# Side-chain edits to a minibinder against an Actinomycetes nitroreductase

The binder covered an arginine-rich surface of a nitroreductase from Actinomycetes. This site took in the target's N-terminal helices, a central patch of strands and loops, and a helical stretch nearer the C-terminus.

Target sequence: MARRIPRWLARAPIPLYRHGLGRLLGRRLLMLEHRGRRSGLPRYVVLEVADREPGCLFIASGHGQDSQWFRNLRADPHVRVWTGPQRGVPARATVLTGEETRQRLEIYRRRHRRAAAALGRTLDIPELRDTGPLPADVDARLPLVRLDLGEG

Starting design, a minibinder of 89 residues: EEEFDFADEEHKALFLLLLQKFQEAAEDEDDDPEDLIAKLFSPDNIREMVEILRERAKSDPVYRYMLRHYLRMVEIAQEIFEEERRRRR

A model of the two together, with the target as the first chain:
Amino acid sequence: MARRIPRWLARAPIPLYRHGLGRLLGRRLLMLEHRGRRSGLPRYVVLEVADREPGCLFIASGHGQDSQWFRNLRADPHVRVWTGPQRGVPARATVLTGEETRQRLEIYRRRHRRAAAALGRTLDIPELRDTGPLPADVDARLPLVRLDLGEG
Amino acid sequence: EEEFDFADEEHKALFLLLLQKFQEAAEDEDDDPEDLIAKLFSPDNIREMVEILRERAKSDPVYRYMLRHYLRMVEIAQEIFEEERRRRR
């Protein structure tokens, strides 16, 4: 049996962001500070930047509706973001509508066909491998969140 | 150029997804950032990381990509932290 990934290895990027080394991790990652919906305490997770626009970052849940950070930001949308040289920038999270999620994923699939196919295999969303319309409920399986930087 | 771009993008997408899924799967416990950084700089833990990721890379090449990036990240971070330690008295 393959050895289990130790927790410290799984969580290793967090201390690098906390100590100001976020630029080593590039533009395709961010660390999100979110508030535990039960504890009220700050929690941290490192996520892929799915897309970016001026003043905005987009992230997706790799575990659909079940990830703790996604559930937490739905309860409290005020977060902080580390990405590249930016350290702890306040942001406001907005869960995208199903229509906007579908539209953005269709654009992504068109621009990045091989990457979308790989994600579709891993996330069990086979429509990401096709060219036809994505299902109306794609946001249930791959929710997208917009982070508006500078808004607390 | 185009073939390398496609191969890089797919591997990068899978690496980033893998990293994020590890992050999300480990959300159940609080992190101690100082303990995590100490583990990252332990030679025994670095050897363990290399062993684990190389073994997994035998069946899934995304782990080879993860190993390369983690080693580079550790190398640079160690240099920066050692320089900061020397500047403090």

Every structure here was computed, and each reported gain, loss or lack of change is an estimate, not a measurement. Each variant was built on the best design so far, called the working design, and compared with it.

## Around the target's R7, W8 and R11

The first edit was A26→Q in binder helix 1, where alanine had packed on target R11 and hydrogen-bonded to R7 through its backbone. Predicted affinity decreased. Glutamine lay against both arginines, but the backbone bond was gone, as was the one from binder E29 to R7. The longer side chain probably disturbed a close fit.

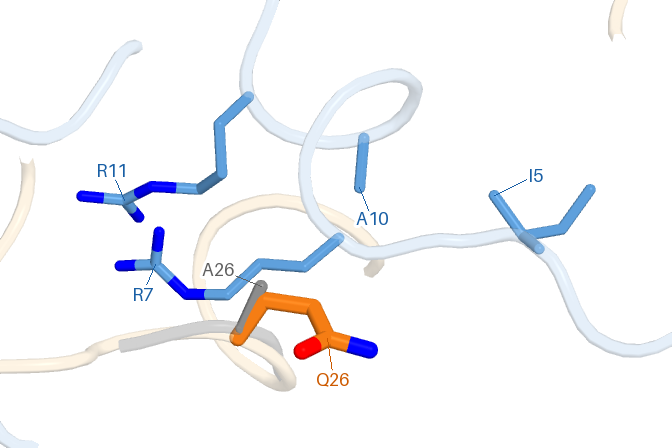
A26→Q near target R7 and R11, with the old side chain gray, the new one orange and target residues blue. Only one of the repeated predictions is pictured each time, with dashes for its possible hydrogen bonds; a bond that most other predictions lack is treated as absent in the text.

K39→N shortened a lysine in binder helix 2 that rested against target W8. Predicted binding was about the same, and the edit was not kept. Asparagine still reached W8, and although binder L36 lost touch with that ring, binder E48 gained a hydrogen bond to it, which may have compensated.

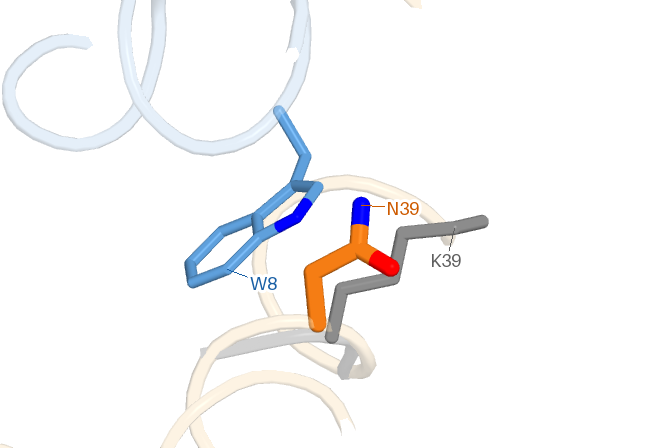
K39→N beside target W8.

In the binder loop after helix 1, E29→Y replaced a glutamate that held target R7 by a salt bridge and a backbone hydrogen bond. This variant was a better predicted binder and became the working design. Tyrosine packed against target R7, W8 and R11, while binder D28 took over the salt bridge to R7. An aromatic ring suits both tryptophan and the flat ends of arginines, so the edit likely added packing without sacrificing the charge pair.

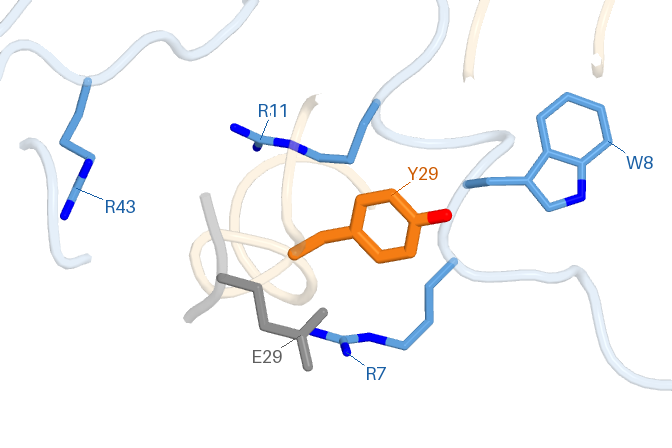
E29→Y with target R7, W8, R11 and R43.

K39→N was then tried with Y29 present, the lysine still lying against target W8. Predicted binding was far weaker, and the complex could not be modelled with confidence. The contacts do not explain the difference from the earlier attempt, though Y29 and K39 now shared W8, which may have made the lysine harder to replace. The lysine stayed.

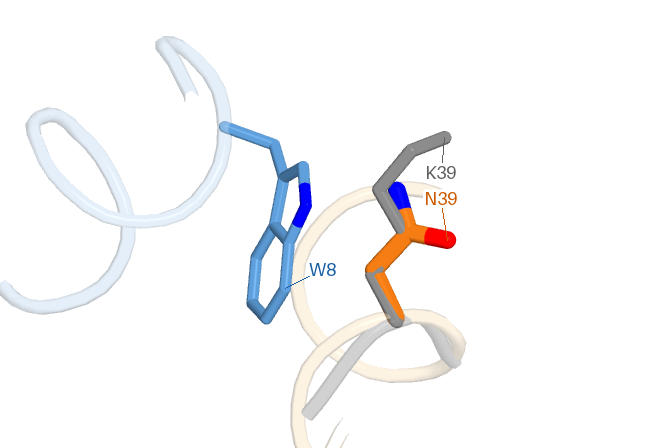
K39→N and target W8 in the design carrying Y29.

## The central strands and loops, and the N-terminal edge

L16→Y altered a leucine in binder helix 1 that touched target R28, L29 and E48. The edit was expected to enhance affinity and was carried forward alongside Y29. Tyrosine kept the same partners, and the backbone of binder A26 gained a hydrogen bond to target R11. A broad ring with a polar tip plausibly suited this partly charged, partly greasy patch better than leucine did.

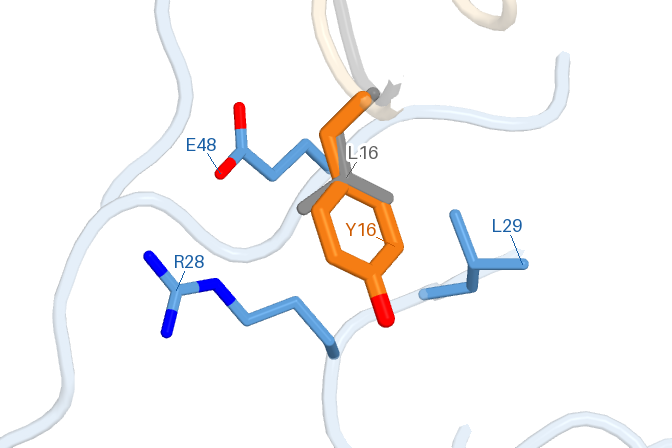
L16→Y among target R28, L29 and E48.

One turn along, Q20→E changed a binder glutamine that packed on target L47 and hydrogen-bonded to the backbone of E48 and A60. Predicted affinity decreased sharply, with no reliable placement of the binder, so Q20 was retained. Glutamate has nearly the same shape but cannot donate hydrogen bonds to backbone carbonyls. It probably also put an unwelcome negative charge near target E48.

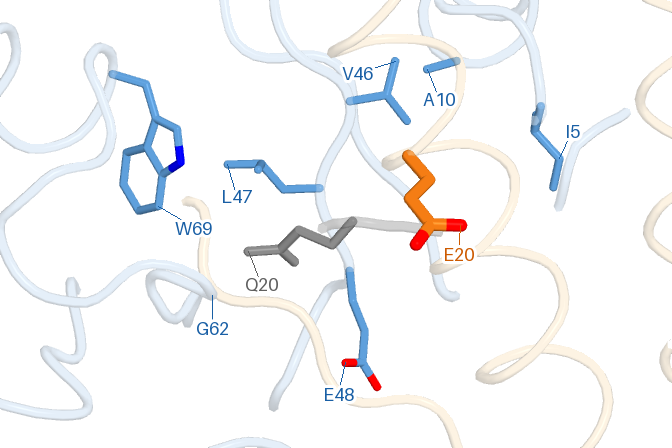
Q20→E laid onto the earlier design's pose, near target V46, L47 and E48.

L53→F enlarged a leucine in binder helix 3 that only grazed target I5. The result was a much poorer predicted binder with no trustworthy docking, and it was discarded. So slight a contact does not account for this, but the ring may have upset packing among the binder's own helices.

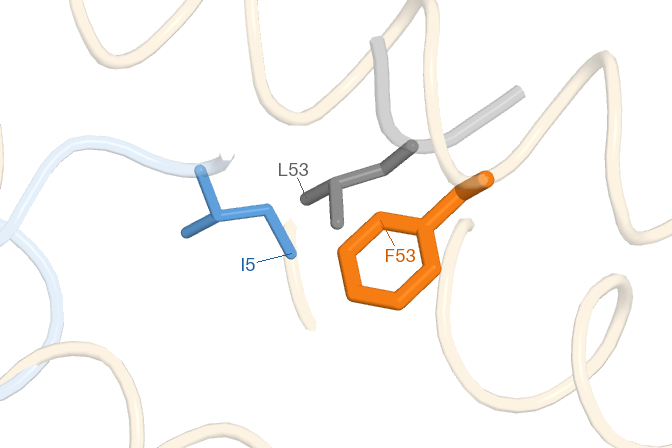
L53→F laid onto the earlier design's pose, next to target I5.

E24→R reversed a charge in binder helix 1. The glutamate had nestled against target G62, H63, S67 and W69, hydrogen-bonding to the backbone of G62 and H63 and to the H63 and W69 side chains. This edit was expected to reduce affinity greatly and was dropped. No convincing complex emerged, probably because arginine, a long hydrogen-bond donor, could not fill a niche suited to a compact acceptor.

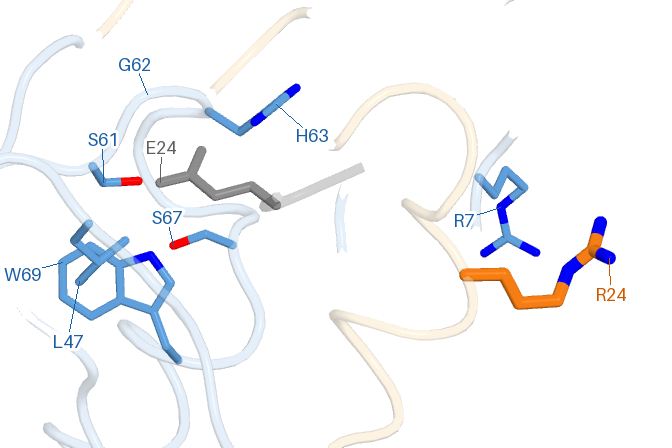
E24→R laid onto the earlier design's pose, with target G62, H63, S67 and W69.

## The flanking helices and the target's Q68 and W69

In binder helix 4, I76→L swapped isomers at a position touching target L16, L21, L24 and L25. Predicted affinity was essentially unchanged, so isoleucine stayed. Leucine met the same residues, suggesting that this oily patch accepted either shape. The bond from binder A26 to target R11 disappeared at no evident cost, so it may not have been the source of the earlier gain with Y16.

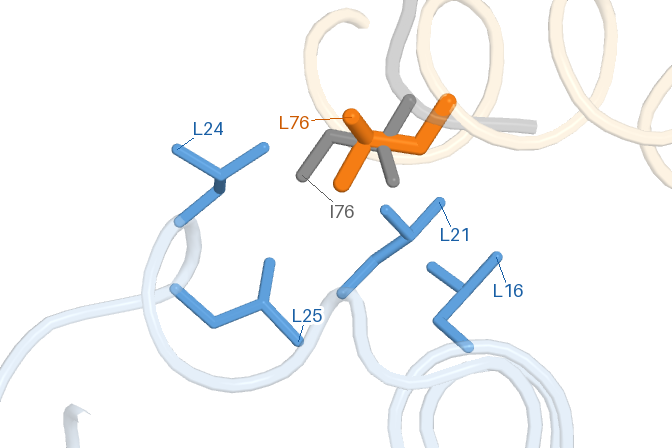
I76→L against target L16, L21, L24 and L25.

Near the start of binder helix 1, E10→Y removed a glutamate that formed salt bridges with target R114 and R121 and touched A118. Predicted binding became much weaker, the binder's position was uncertain, and the edit was rejected. Unlike at binder position 29, tyrosine apparently could not stand in for an acid here, perhaps because these arginines depended on its charge.

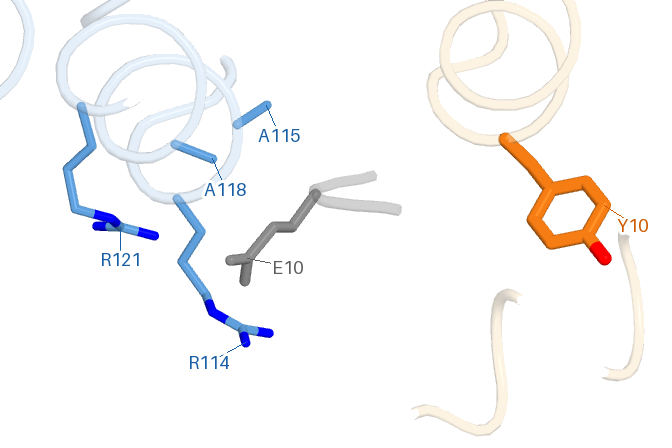
E10→Y laid onto the earlier design's pose, with target R114, A118 and R121.

E27→A trimmed a binder loop glutamate that packed on target Q68, hydrogen-bonded to the backbone of Q68 and W69, and bonded to R43 through its own backbone. A large decrease in predicted affinity followed, with no dependable model of the complex, and the edit was set aside. Alanine could still offer its backbone, so the missing carboxylate was the likely cause.

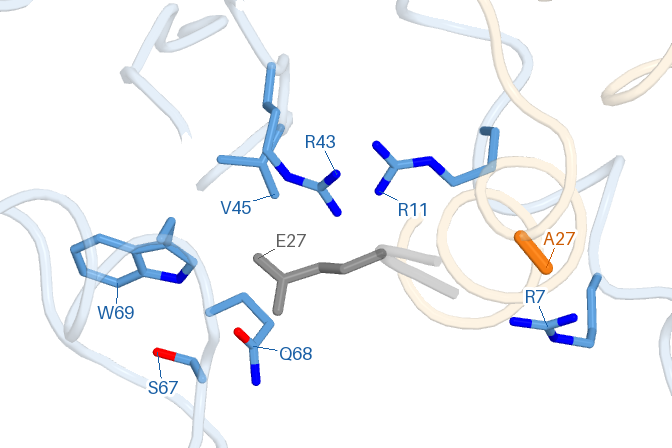
E27→A laid onto the earlier design's pose, near target R43, Q68 and W69.

## Nonpolar patches and backbone contacts

M73→E put an acid in binder helix 4, where methionine had lain against target A12, P13 and L16. The variant was a far poorer predicted binder, could not be placed confidently, and went no further. Despite the target's many arginines, this spot was nonpolar, and burying a charge there was probably costly.

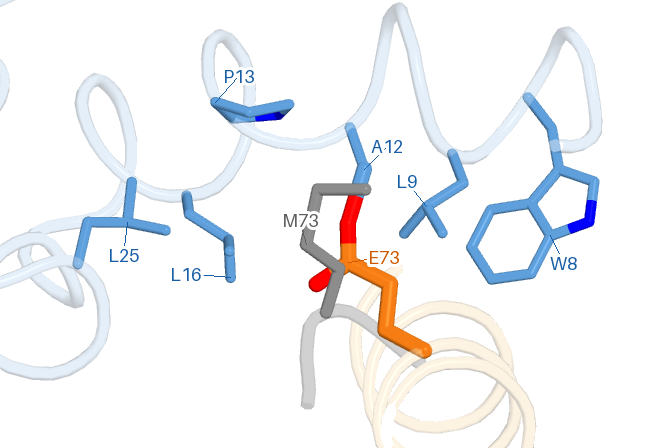
M73→E with target A12, P13 and L16.

L17→E made a similar exchange in binder helix 1, at a leucine packed against target L119, T122 and L123. Predicted binding was far weaker here too, so leucine remained. The modelling found no credible arrangement, likely because glutamate lost the hydrophobic packing and had no positive partner among those residues.

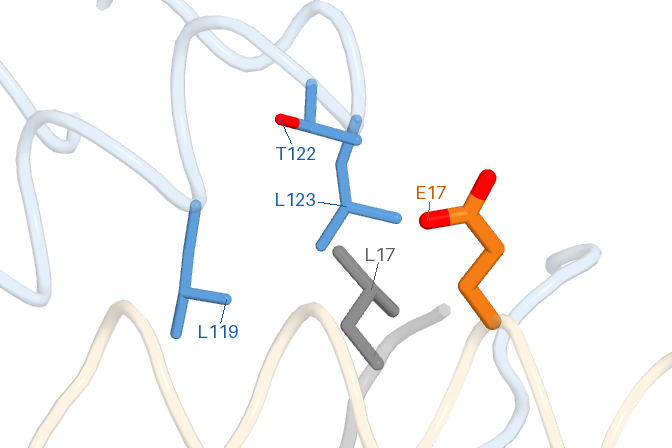
L17→E laid onto the earlier design's pose, facing target L119, T122 and L123.

Q23→R replaced a glutamine in binder helix 1 that hydrogen-bonded to the backbone of target A10 and V46, bonded to R11, and packed on V46. Predicted affinity decreased steeply, leaving the binding mode unresolved, and the edit was not adopted. The amide had linked the target's N-terminal helix to a strand. Arginine was probably too long for that role and would have brought a positive charge close to R11.

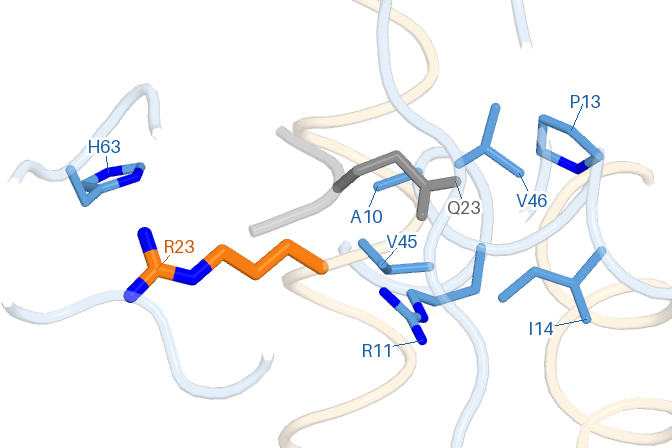
Q23→R laid onto the earlier design's pose, with target A10, R11 and V46.

E27→P revisited the binder glutamate that engaged target R43 and the backbone of Q68 and W69. It was expected to reduce affinity severely, gave no well-defined complex, and was abandoned. Proline restricts the backbone and lacks an amide hydrogen, but since alanine also fared badly, loss of the glutamate side chain was the simplest shared explanation.

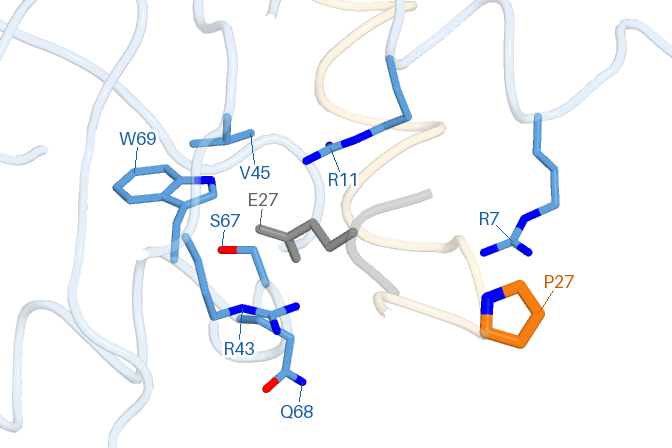
E27→P laid onto the earlier design's pose, beside target R43, Q68 and W69.

## What this surface wants from a binder

The best design carried L16→Y + E29→Y. It was a better predicted binder than the starting design, and its interface was modelled with confidence.

Final sequence: EEEFDFADEEHKALFYLLLQKFQEAAEDYDDDPEDLIAKLFSPDNIREMVEILRERAKSDPVYRYMLRHYLRMVEIAQEIFEEERRRRR

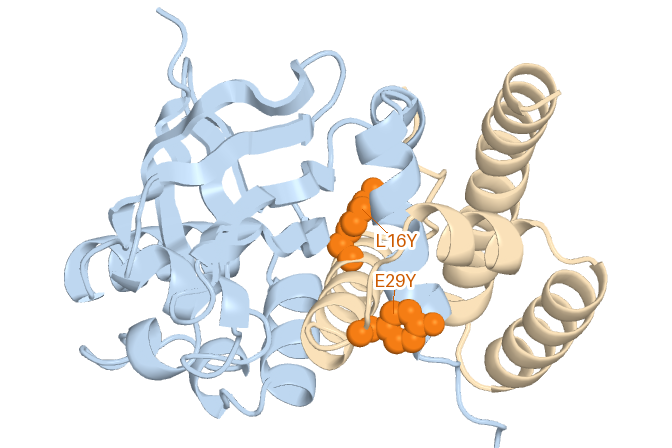
The whole final complex, with the target pale blue, the binder pale orange and the side chains that differ from the start as orange spheres.

The predictions favor a polar center that hydrogen-bonds to the target's backbone, with glutamines at binder positions 20 and 23 and glutamates at 24 and 27. They also favor an acid at binder position 10, facing target R114 and R121. On the flanks, they favor nonpolar side chains at binder positions 17 and 73, and either isoleucine or leucine at 76. Tyrosine is preferred at binder positions 16 and 29, where its ring can lie against both arginine and a hydrophobic neighbor.

The predictions argue against acids on the nonpolar patches, arginine in the polar center, extra bulk at binder positions 26 and 53, and shortening binder K39 once Y29 is present. Most positions saw only one replacement, so other side chains remain untested.